Student: The target is shikimate kinase, which phosphorylates shikimate on the route to aromatic amino acids. Its site spans several helices and glycine-rich loops, mixing hydrophobic patches with charged residues.

Target sequence: MRIKVTKPIVLVGIMGSGKSTIGKKLAKKLHMQFYDSDQVIEEREGLKIVDIYDYRGEEYFKKQEESIIKEVLRYGTIILSTGGGSFANEEVRNLIKEKAISIWLYSDIDTIYERISRRNTRPGLNGENKLEVLESLIEQQYPLLEQADIKINSGNADAHYIVDNILVKLKEFC

Starting design, an 80-residue helical minibinder: DEVERLLALLDEAGRARVEAFRRGEIDPASVQSAARFYLQAFLSVEDDDEDEEEREEYERRFQSARAAVLLVRRELRARQ

In silico complex, binder last:
Amino acid sequence: MRIKVTKPIVLVGIMGSGKSTIGKKLAKKLHMQFYDSDQVIEEREGLKIVDIYDYRGEEYFKKQEESIIKEVLRYGTIILSTGGGSFANEEVRNLIKEKAISIWLYSDIDTIYERISRRNTRPGLNGENKLEVLESLIEQQYPLLEQADIKINSGNADAHYIVDNILVKLKEFC
Amino acid sequence: DEVERLLALLDEAGRARVEAFRRGEIDPASVQSAARFYLQAFLSVEDDDEDEEEREEYERRFQSARAAVLLVRRELRARQ
Repeated sequence: MRIKVTKPIVLVGIMGSGKSTIGKKLAKKLHMQFYDSDQVIEEREGLKIVDIYDYRGEEYFKKQEESIIKEVLRYGTIILSTGGGSFANEEVRNLIKEKAISIWLYSDIDTIYERISRRNTRPGLNGENKLEVLESLIEQQYPLLEQADIKINSGNADAHYIVDNILVKLKEFC
Repeated sequence: DEVERLLALLDEAGRARVEAFRRGEIDPASVQSAARFYLQAFLSVEDDDEDEEEREEYERRFQSARAAVLLVRRELRARQ
């Protein structure tokens, strides 16, 4: 039975790179256009996300994030990958809850910590400091991310396995 | 010492945050928010060779933002 999707689909979660890969594969299977909100923001500003944050500040970034997501959600029945902090932006979270089907690509803390610990290539603050910030990030965001329509465990699973699981959940949801 | 090490980790943005805090223009929560932002940026970078330079840059920015948090915490404790 074919899945009929009549609303935009938005991928949320603190693991940014997995969302774009999953989003593109999902878009191909559903014959939908794919967008990445951070990429659109960077294209409009002519700057990388971290430079927007440094040069213009957090409140400016949140305003642009809201503006871009609001615009992209009007394009039609599309798939949107969002930045890791998108659901912590209250205006963005409310917009997504109203206009789209939200899918949280969930990973547990151990999986995330393993990933950030593997590539520690520069002398500096140790992994303990990254863990403390990661714990703070999870404490802040996971209660908000629970508000997503669908929760998918995206741990160490292959991308096509995750996409198949999404399709199953979308069929049940729609 | 620990203070000297933290100061050496600050980039331009990190120094600006510490100075803004000292002037009363931002609070400690804003300084902590920056560290979380850079960790999320680091989490967004693809794990392949083409992104190594970007990953190192985001790591450096995280290190600076975290150092700023630790310096601000030390200054707050010293004020009490």

Tutor: Every binding verdict here, like every structure, comes from computation rather than measurement. Each step makes substitutions in the best binder so far, called the reference.

Student: Take R36→K/Q63→R. Binder R36, on helix 3, lies against target V133, S136, L137 and Q140, while Q63, on helix 4, meets target G124 and L125. Is this variant an improvement?

Tutor: No, it's predicted to be on par, so the starting design stays. K36 keeps a hydrogen bond to target S136 but lets go of Q140, and R63 retains target L125. Lysine seems to cover most of arginine's job.

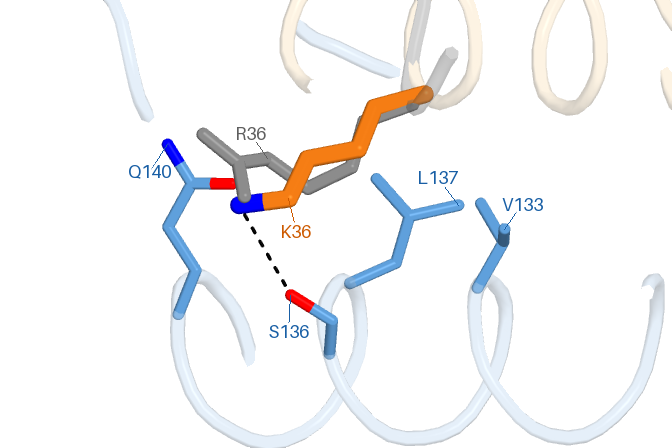
R36→K beside target V133, S136, L137 and Q140, with the old side chain gray, the new one orange and target residues blue. Here and below, any dashes link polar atoms that lie close in one sampled model; the text follows the consensus of the predictions, so the two can differ.

Student: The binder's loop residue E46 rests on target S17, and its R60, on helix 4, has no steady partner. After E46→K/R60→K, does it bind more or less avidly?

Tutor: Apparently neither; modelled binding looks unchanged. K46 only grazes target R119, and K60 stays unengaged. The tolerated charge reversal suggests that the acid at 46 contributes little.

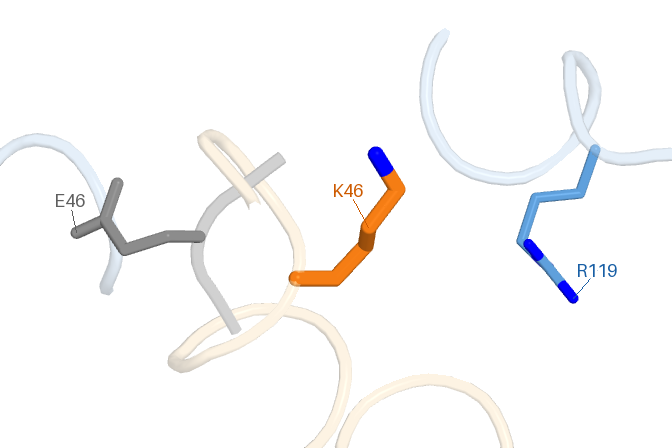
E46→K near target R119, with the old binder laid onto the new pose.

Student: On helix 4, binder R55 sits against the likewise positive target R119, and E59 forms a salt bridge with target K130. Is R55→L/E59→D a stronger binder?

Tutor: Yes, stronger in the prediction, and it becomes the reference. L55 still touches target R119, while D59 keeps the bridge and adds target L125. That arginine also gains a salt bridge with binder E50 and a hydrogen bond to binder F42's backbone. Relieving charge repulsion is a plausible reason, though neither substitution is tested alone.

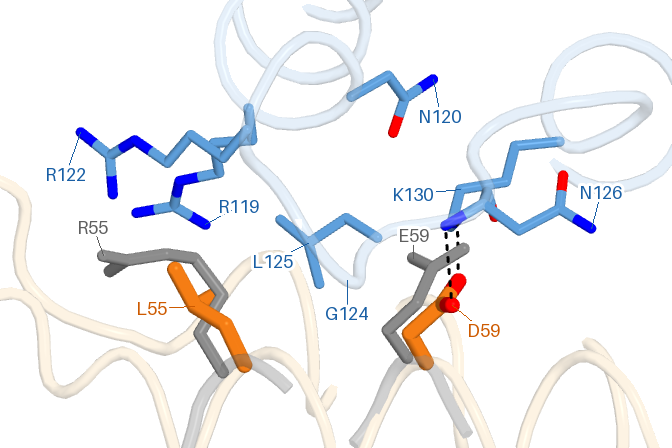
R55→L/E59→D among target R119, L125 and K130.

Student: On helix 3, binder Q32 hydrogen-bonds to target S136, while Q40 bonds to target Q141 and lies against G84 and L137. Would swapping the reference for Q32→L/Q40→M improve our hit?

Tutor: Yes, a predicted improvement, and both substitutions carry forward. L32 merely brushes target S136, M40 nestles against target G84, G85 and L137, and binder L43 gains a backbone-to-backbone hydrogen bond with target S17. Flexible, nonpolar methionine may suit that glycine and leucine surface, but L32 could share the credit.

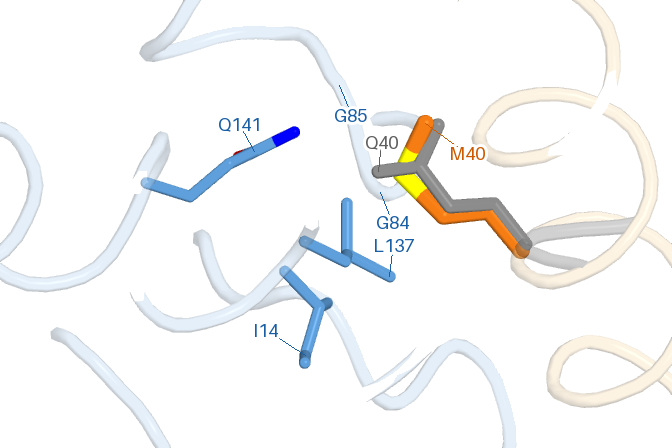
Q40→M beside target G84, G85, L137 and Q141.

Student: Binder L43, on helix 3, sits against target M15, I112 and I116. Binder R61, on helix 4, touches target V50 and bridges to D51 and D54. What does L43→H/R61→F do to the interaction?

Tutor: It is predicted to loosen it greatly, so neither is kept. The binder cannot be placed reliably, leaving the new contacts unknown. Either a polar ring in a hydrophobic patch or the removal of the bridging charge could be responsible.

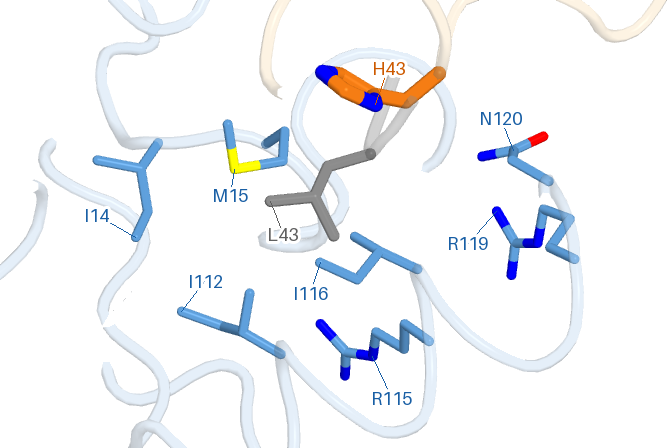
L43→H with target M15, I112 and I116.

Student: The binder's loop residue D47 pairs with target R115, R118 and R119, and its D59 with target K130. How does D47→E/D59→E compare with the reference?

Tutor: It probably matches the reference in computed binding and isn't adopted. E47 bridges to target R115 and R118, and E59 to target K130. Charge seems to matter more than length here. Restoring E59 at no evident cost also hints that L55 drives the earlier gain.

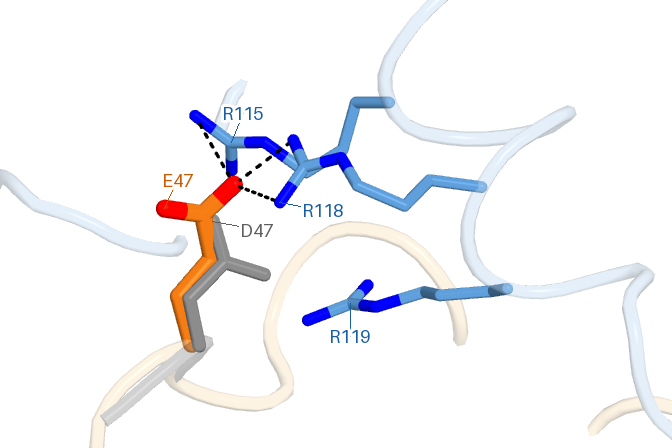
D47→E facing target R115, R118 and R119.

Student: Binder R17, on helix 2, forms a salt bridge with target D54, and loop residue V45 bonds through its backbone to target R119. Is R17→M/V45→T an improvement?

Tutor: No, it's a predicted step backward. T45 preserves the backbone bond, but M17 finds no lasting partner, and binder A13 and A34 lose their close fit with target D54 and Y53 respectively. The missing salt bridge is a likely cause, although threonine may contribute.

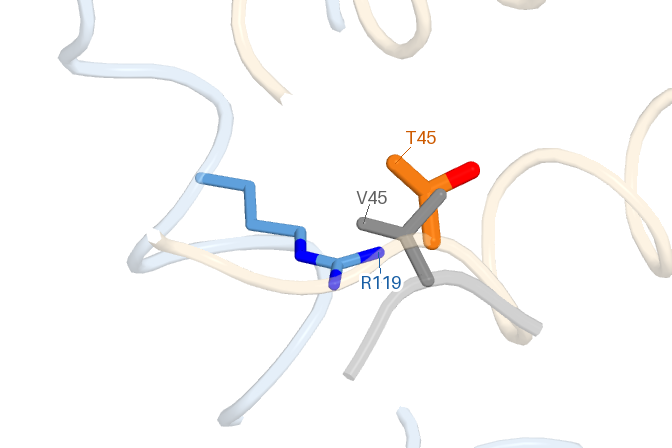
V45→T next to target R119.

Student: Binder L39, on helix 3, lies against target K130, V133 and L134, and L43 occupies its hydrophobic patch. After L39→N/L43→M, is binding more or less avid?

Tutor: Far less avid, the model suggests. N39 hydrogen-bonds to the backbone of target K130 but abandons V133 and L134. M43 keeps target M15 and I116 and reaches R115, yet loses I112 and the S17 bond. New polar contacts apparently cannot replace the leucines' nonpolar fit.

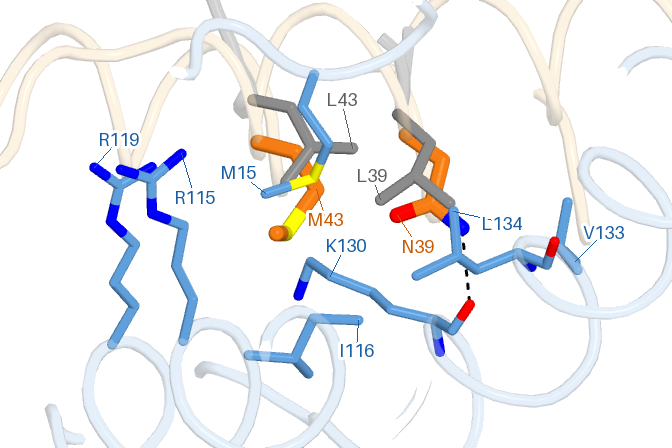
L39→N/L43→M amid target M15, I116, K130, V133 and L134.

Student: Binder R36 now hydrogen-bonds to target S136 and Q140 and leans on L137. Binder F42, also on helix 3, rests against target R119 and K130. Is R36→Q/F42→Y stronger?

Tutor: No, equivalent by prediction, so the reference stands. Q36 keeps both hydrogen bonds and the leucine contact, and Y42 reproduces the phenylalanine's contacts. This suggests that position 36 can do without a positive charge.

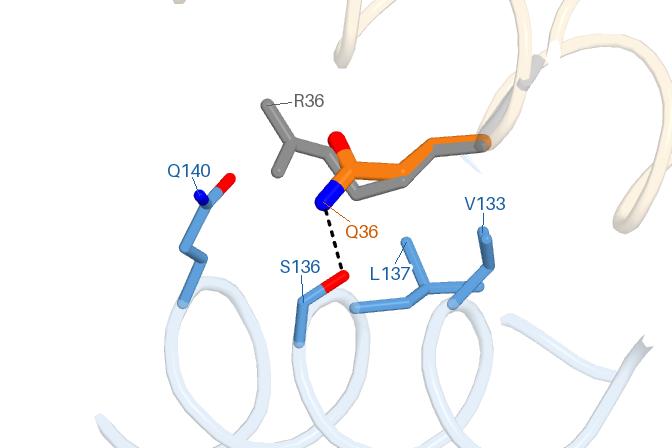
R36→Q alongside target S136, L137 and Q140.

Student: Binder F37, on helix 3, sits among target I49, V50, Y53 and F61, while R17 holds target D54. Would switching to R17→F/F37→Y improve our hit?

Tutor: No, it's a large predicted setback, with no trustworthy arrangement from which to read contacts. Phenylalanine cannot form the salt bridge, and tyrosine's hydroxyl may fit poorly in the hydrophobic cluster, but their effects cannot be separated.

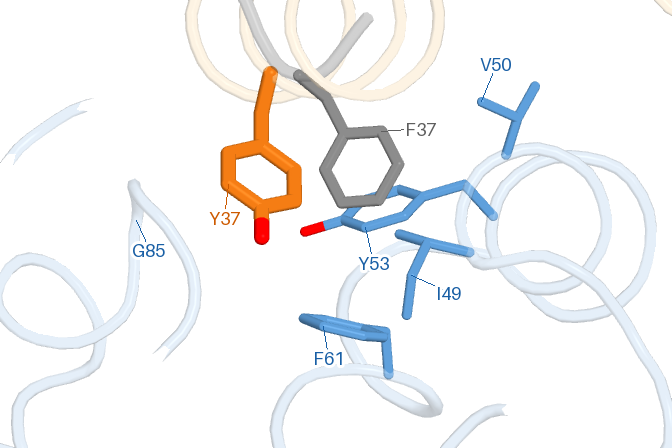
F37→Y with target I49, V50, Y53 and F61.

Student: What does R36→S/L55→F do to the interaction? It replaces the arginine bonded to target S136 and Q140 and the leucine against target R119.

Tutor: It loosens the modelled interaction. S36 only skims target V133 and L137. F55 still meets target R119, but binder E50 loses its bridge there. Serine is probably too short for the hydrogen bonds, and the bulkier ring may disturb the bridge.

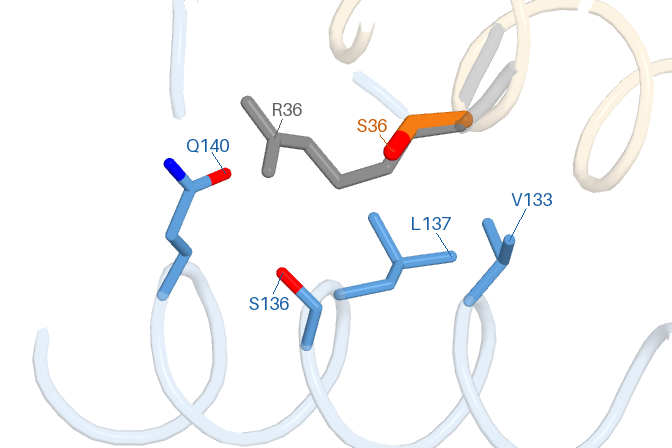
R36→S opposite target V133, S136, L137 and Q140.

Student: Evaluate R36→M/Q63→N, which changes that same arginine and a glutamine now hydrogen-bonded to target N129.

Tutor: It probably underperforms the reference, going by the prediction. M36 touches target S136 and L137 without hydrogen bonds, and N63 shifts to target R122 and L125. Lost polar contacts at either position could explain it; length alone may not suffice at 36.

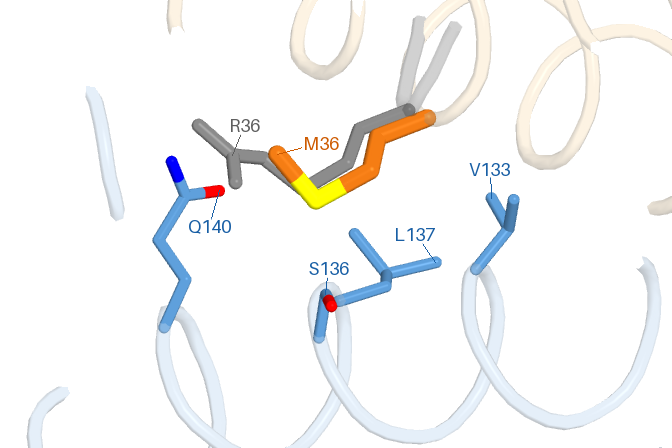
R36→M beside target S136, L137 and Q140.

Student: Binder A13, on helix 2, touches target D54, and L32 hardly reaches target S136. Is A13→G/L32→I an improvement?

Tutor: No, predicted binding moves backward. I32 remains peripheral, G13 has no stable contact, and binder Y38 no longer rests against target D54. Glycine removes a contacting methyl group, and both new residues favor helices less than the old ones, which may also matter.

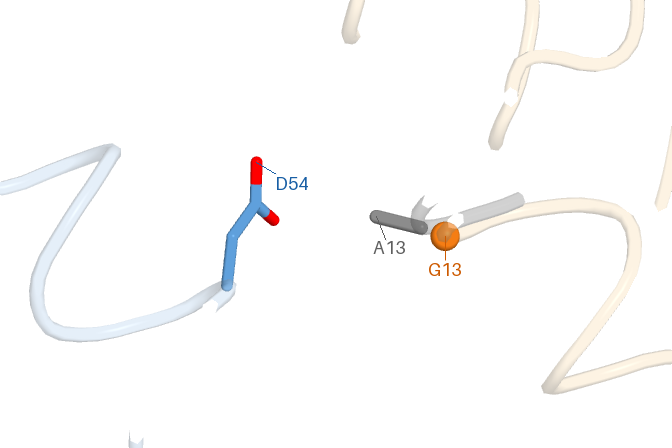
A13→G near target D54.

Student: Binder R36 engages target S136, L137 and Q140, and M40 covers target G84, G85 and L137. After R36→F/M40→E, does the design bind more or less avidly?

Tutor: Much less avidly, it seems from the model. F36 touches the same residues but cannot hydrogen-bond to them. E40 bonds to the backbone of target G84, while binder L43 loses target I112 and S17. Partly burying a charge may compound the loss of arginine's bonds.

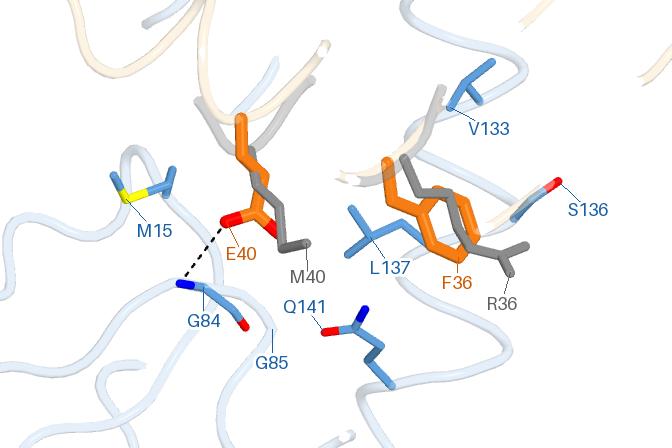
R36→F/M40→E among target M15, G84, S136 and L137.

Student: Binder L43 contacts target M15, I112, I116 and S17, whereas R60 has no regular partner. Is L43→E/R60→I stronger?

Tutor: No, it's expected to be weaker. E43 retains only target I116, and I60 makes no steady contact. That points to position 43, where a carboxylate probably suits the nonpolar surroundings poorly.

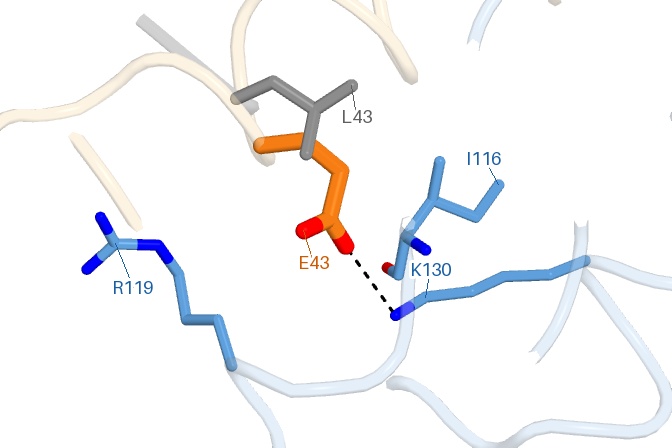
L43→E near target I116, R119 and K130, with the old binder superimposed on the new pose.

Student: Would adopting F37→L/L43→I improve our hit? F37 fills the target's I49, V50, Y53 and F61 cluster, and L43 its M15, I112 and I116 patch.

Tutor: No, a computed setback. L37 reaches only target V50 and Y53. I43 keeps its hydrophobic partners, but its backbone bonds to target R115 and R119 instead of S17. Both residues remain nonpolar, so shape appears to count too.

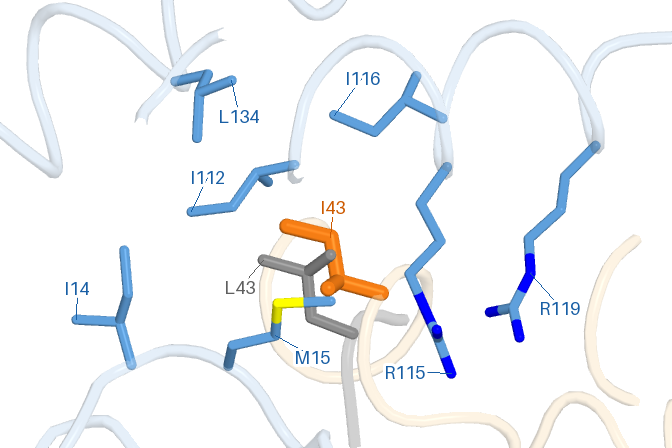
L43→I amid target M15, I112, R115, I116 and R119.

Student: Binder F42 lies along target R119 and K130, and both it and V45 offer backbone bonds to that arginine. What does F42→W/V45→D do?

Tutor: It sharply loosens the predicted interaction. W42 keeps those contacts and adds target I116. D45 leaves the arginine for target G16 and G18, and binder L43 loses its bond to target S17. The loop may be displaced, but the contacts don't readily explain so large a drop.

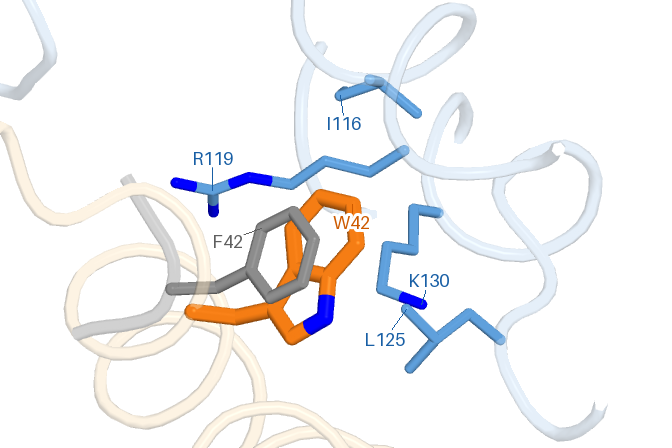
F42→W beside target I116, R119, L125 and K130.

Student: Which design comes out best overall?

Tutor: The one carrying Q32→L/Q40→M/R55→L/E59→D. It is predicted to bind far better than the start, with a confidently modelled interface.

Final sequence: DEVERLLALLDEAGRARVEAFRRGEIDPASVLSAARFYLMAFLSVEDDDEDEEELEEYDRRFQSARAAVLLVRRELRARQ

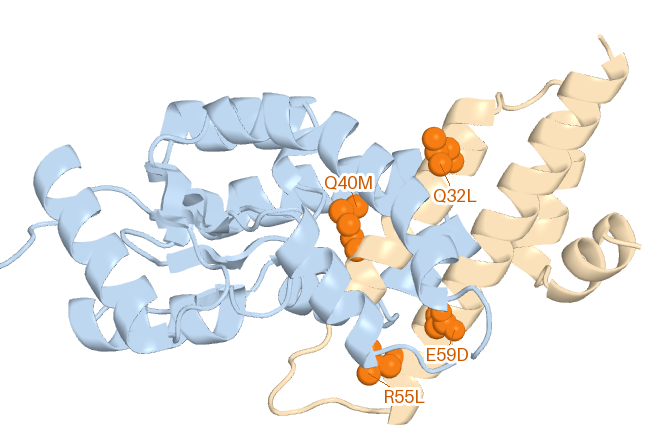
The final complex, with the target pale blue, the binder pale orange and side chains that differ from the start as orange spheres.

Student: So what does this target want from a binder?

Tutor: The predictions favor a hydrophobic face on binder helix 3: phenylalanine at 37, leucines at 39 and 43, methionine at 40, and phenylalanine or tyrosine at 42. Position 36 does best with a long hydrogen-bonding side chain, such as arginine, lysine or glutamine.

Around that face, they favor complementary charges. Binder R17 and R61 meet the acidic patch around target D54, with binder A13 close by. Acids at binder 47 and 50 face the target's arginines, an acid at 59 faces target K130, and a neutral leucine at 55 sits beside target R119.

They argue against a positive charge at 55, polar or charged replacements at 39 and 43, an acid at 40, short or nonpolar residues at 36, and losing R17. Glycine at 13 and the F42→W/V45→D pair also look unfavorable. Because the substitutions come in pairs, each single-position preference remains an inference.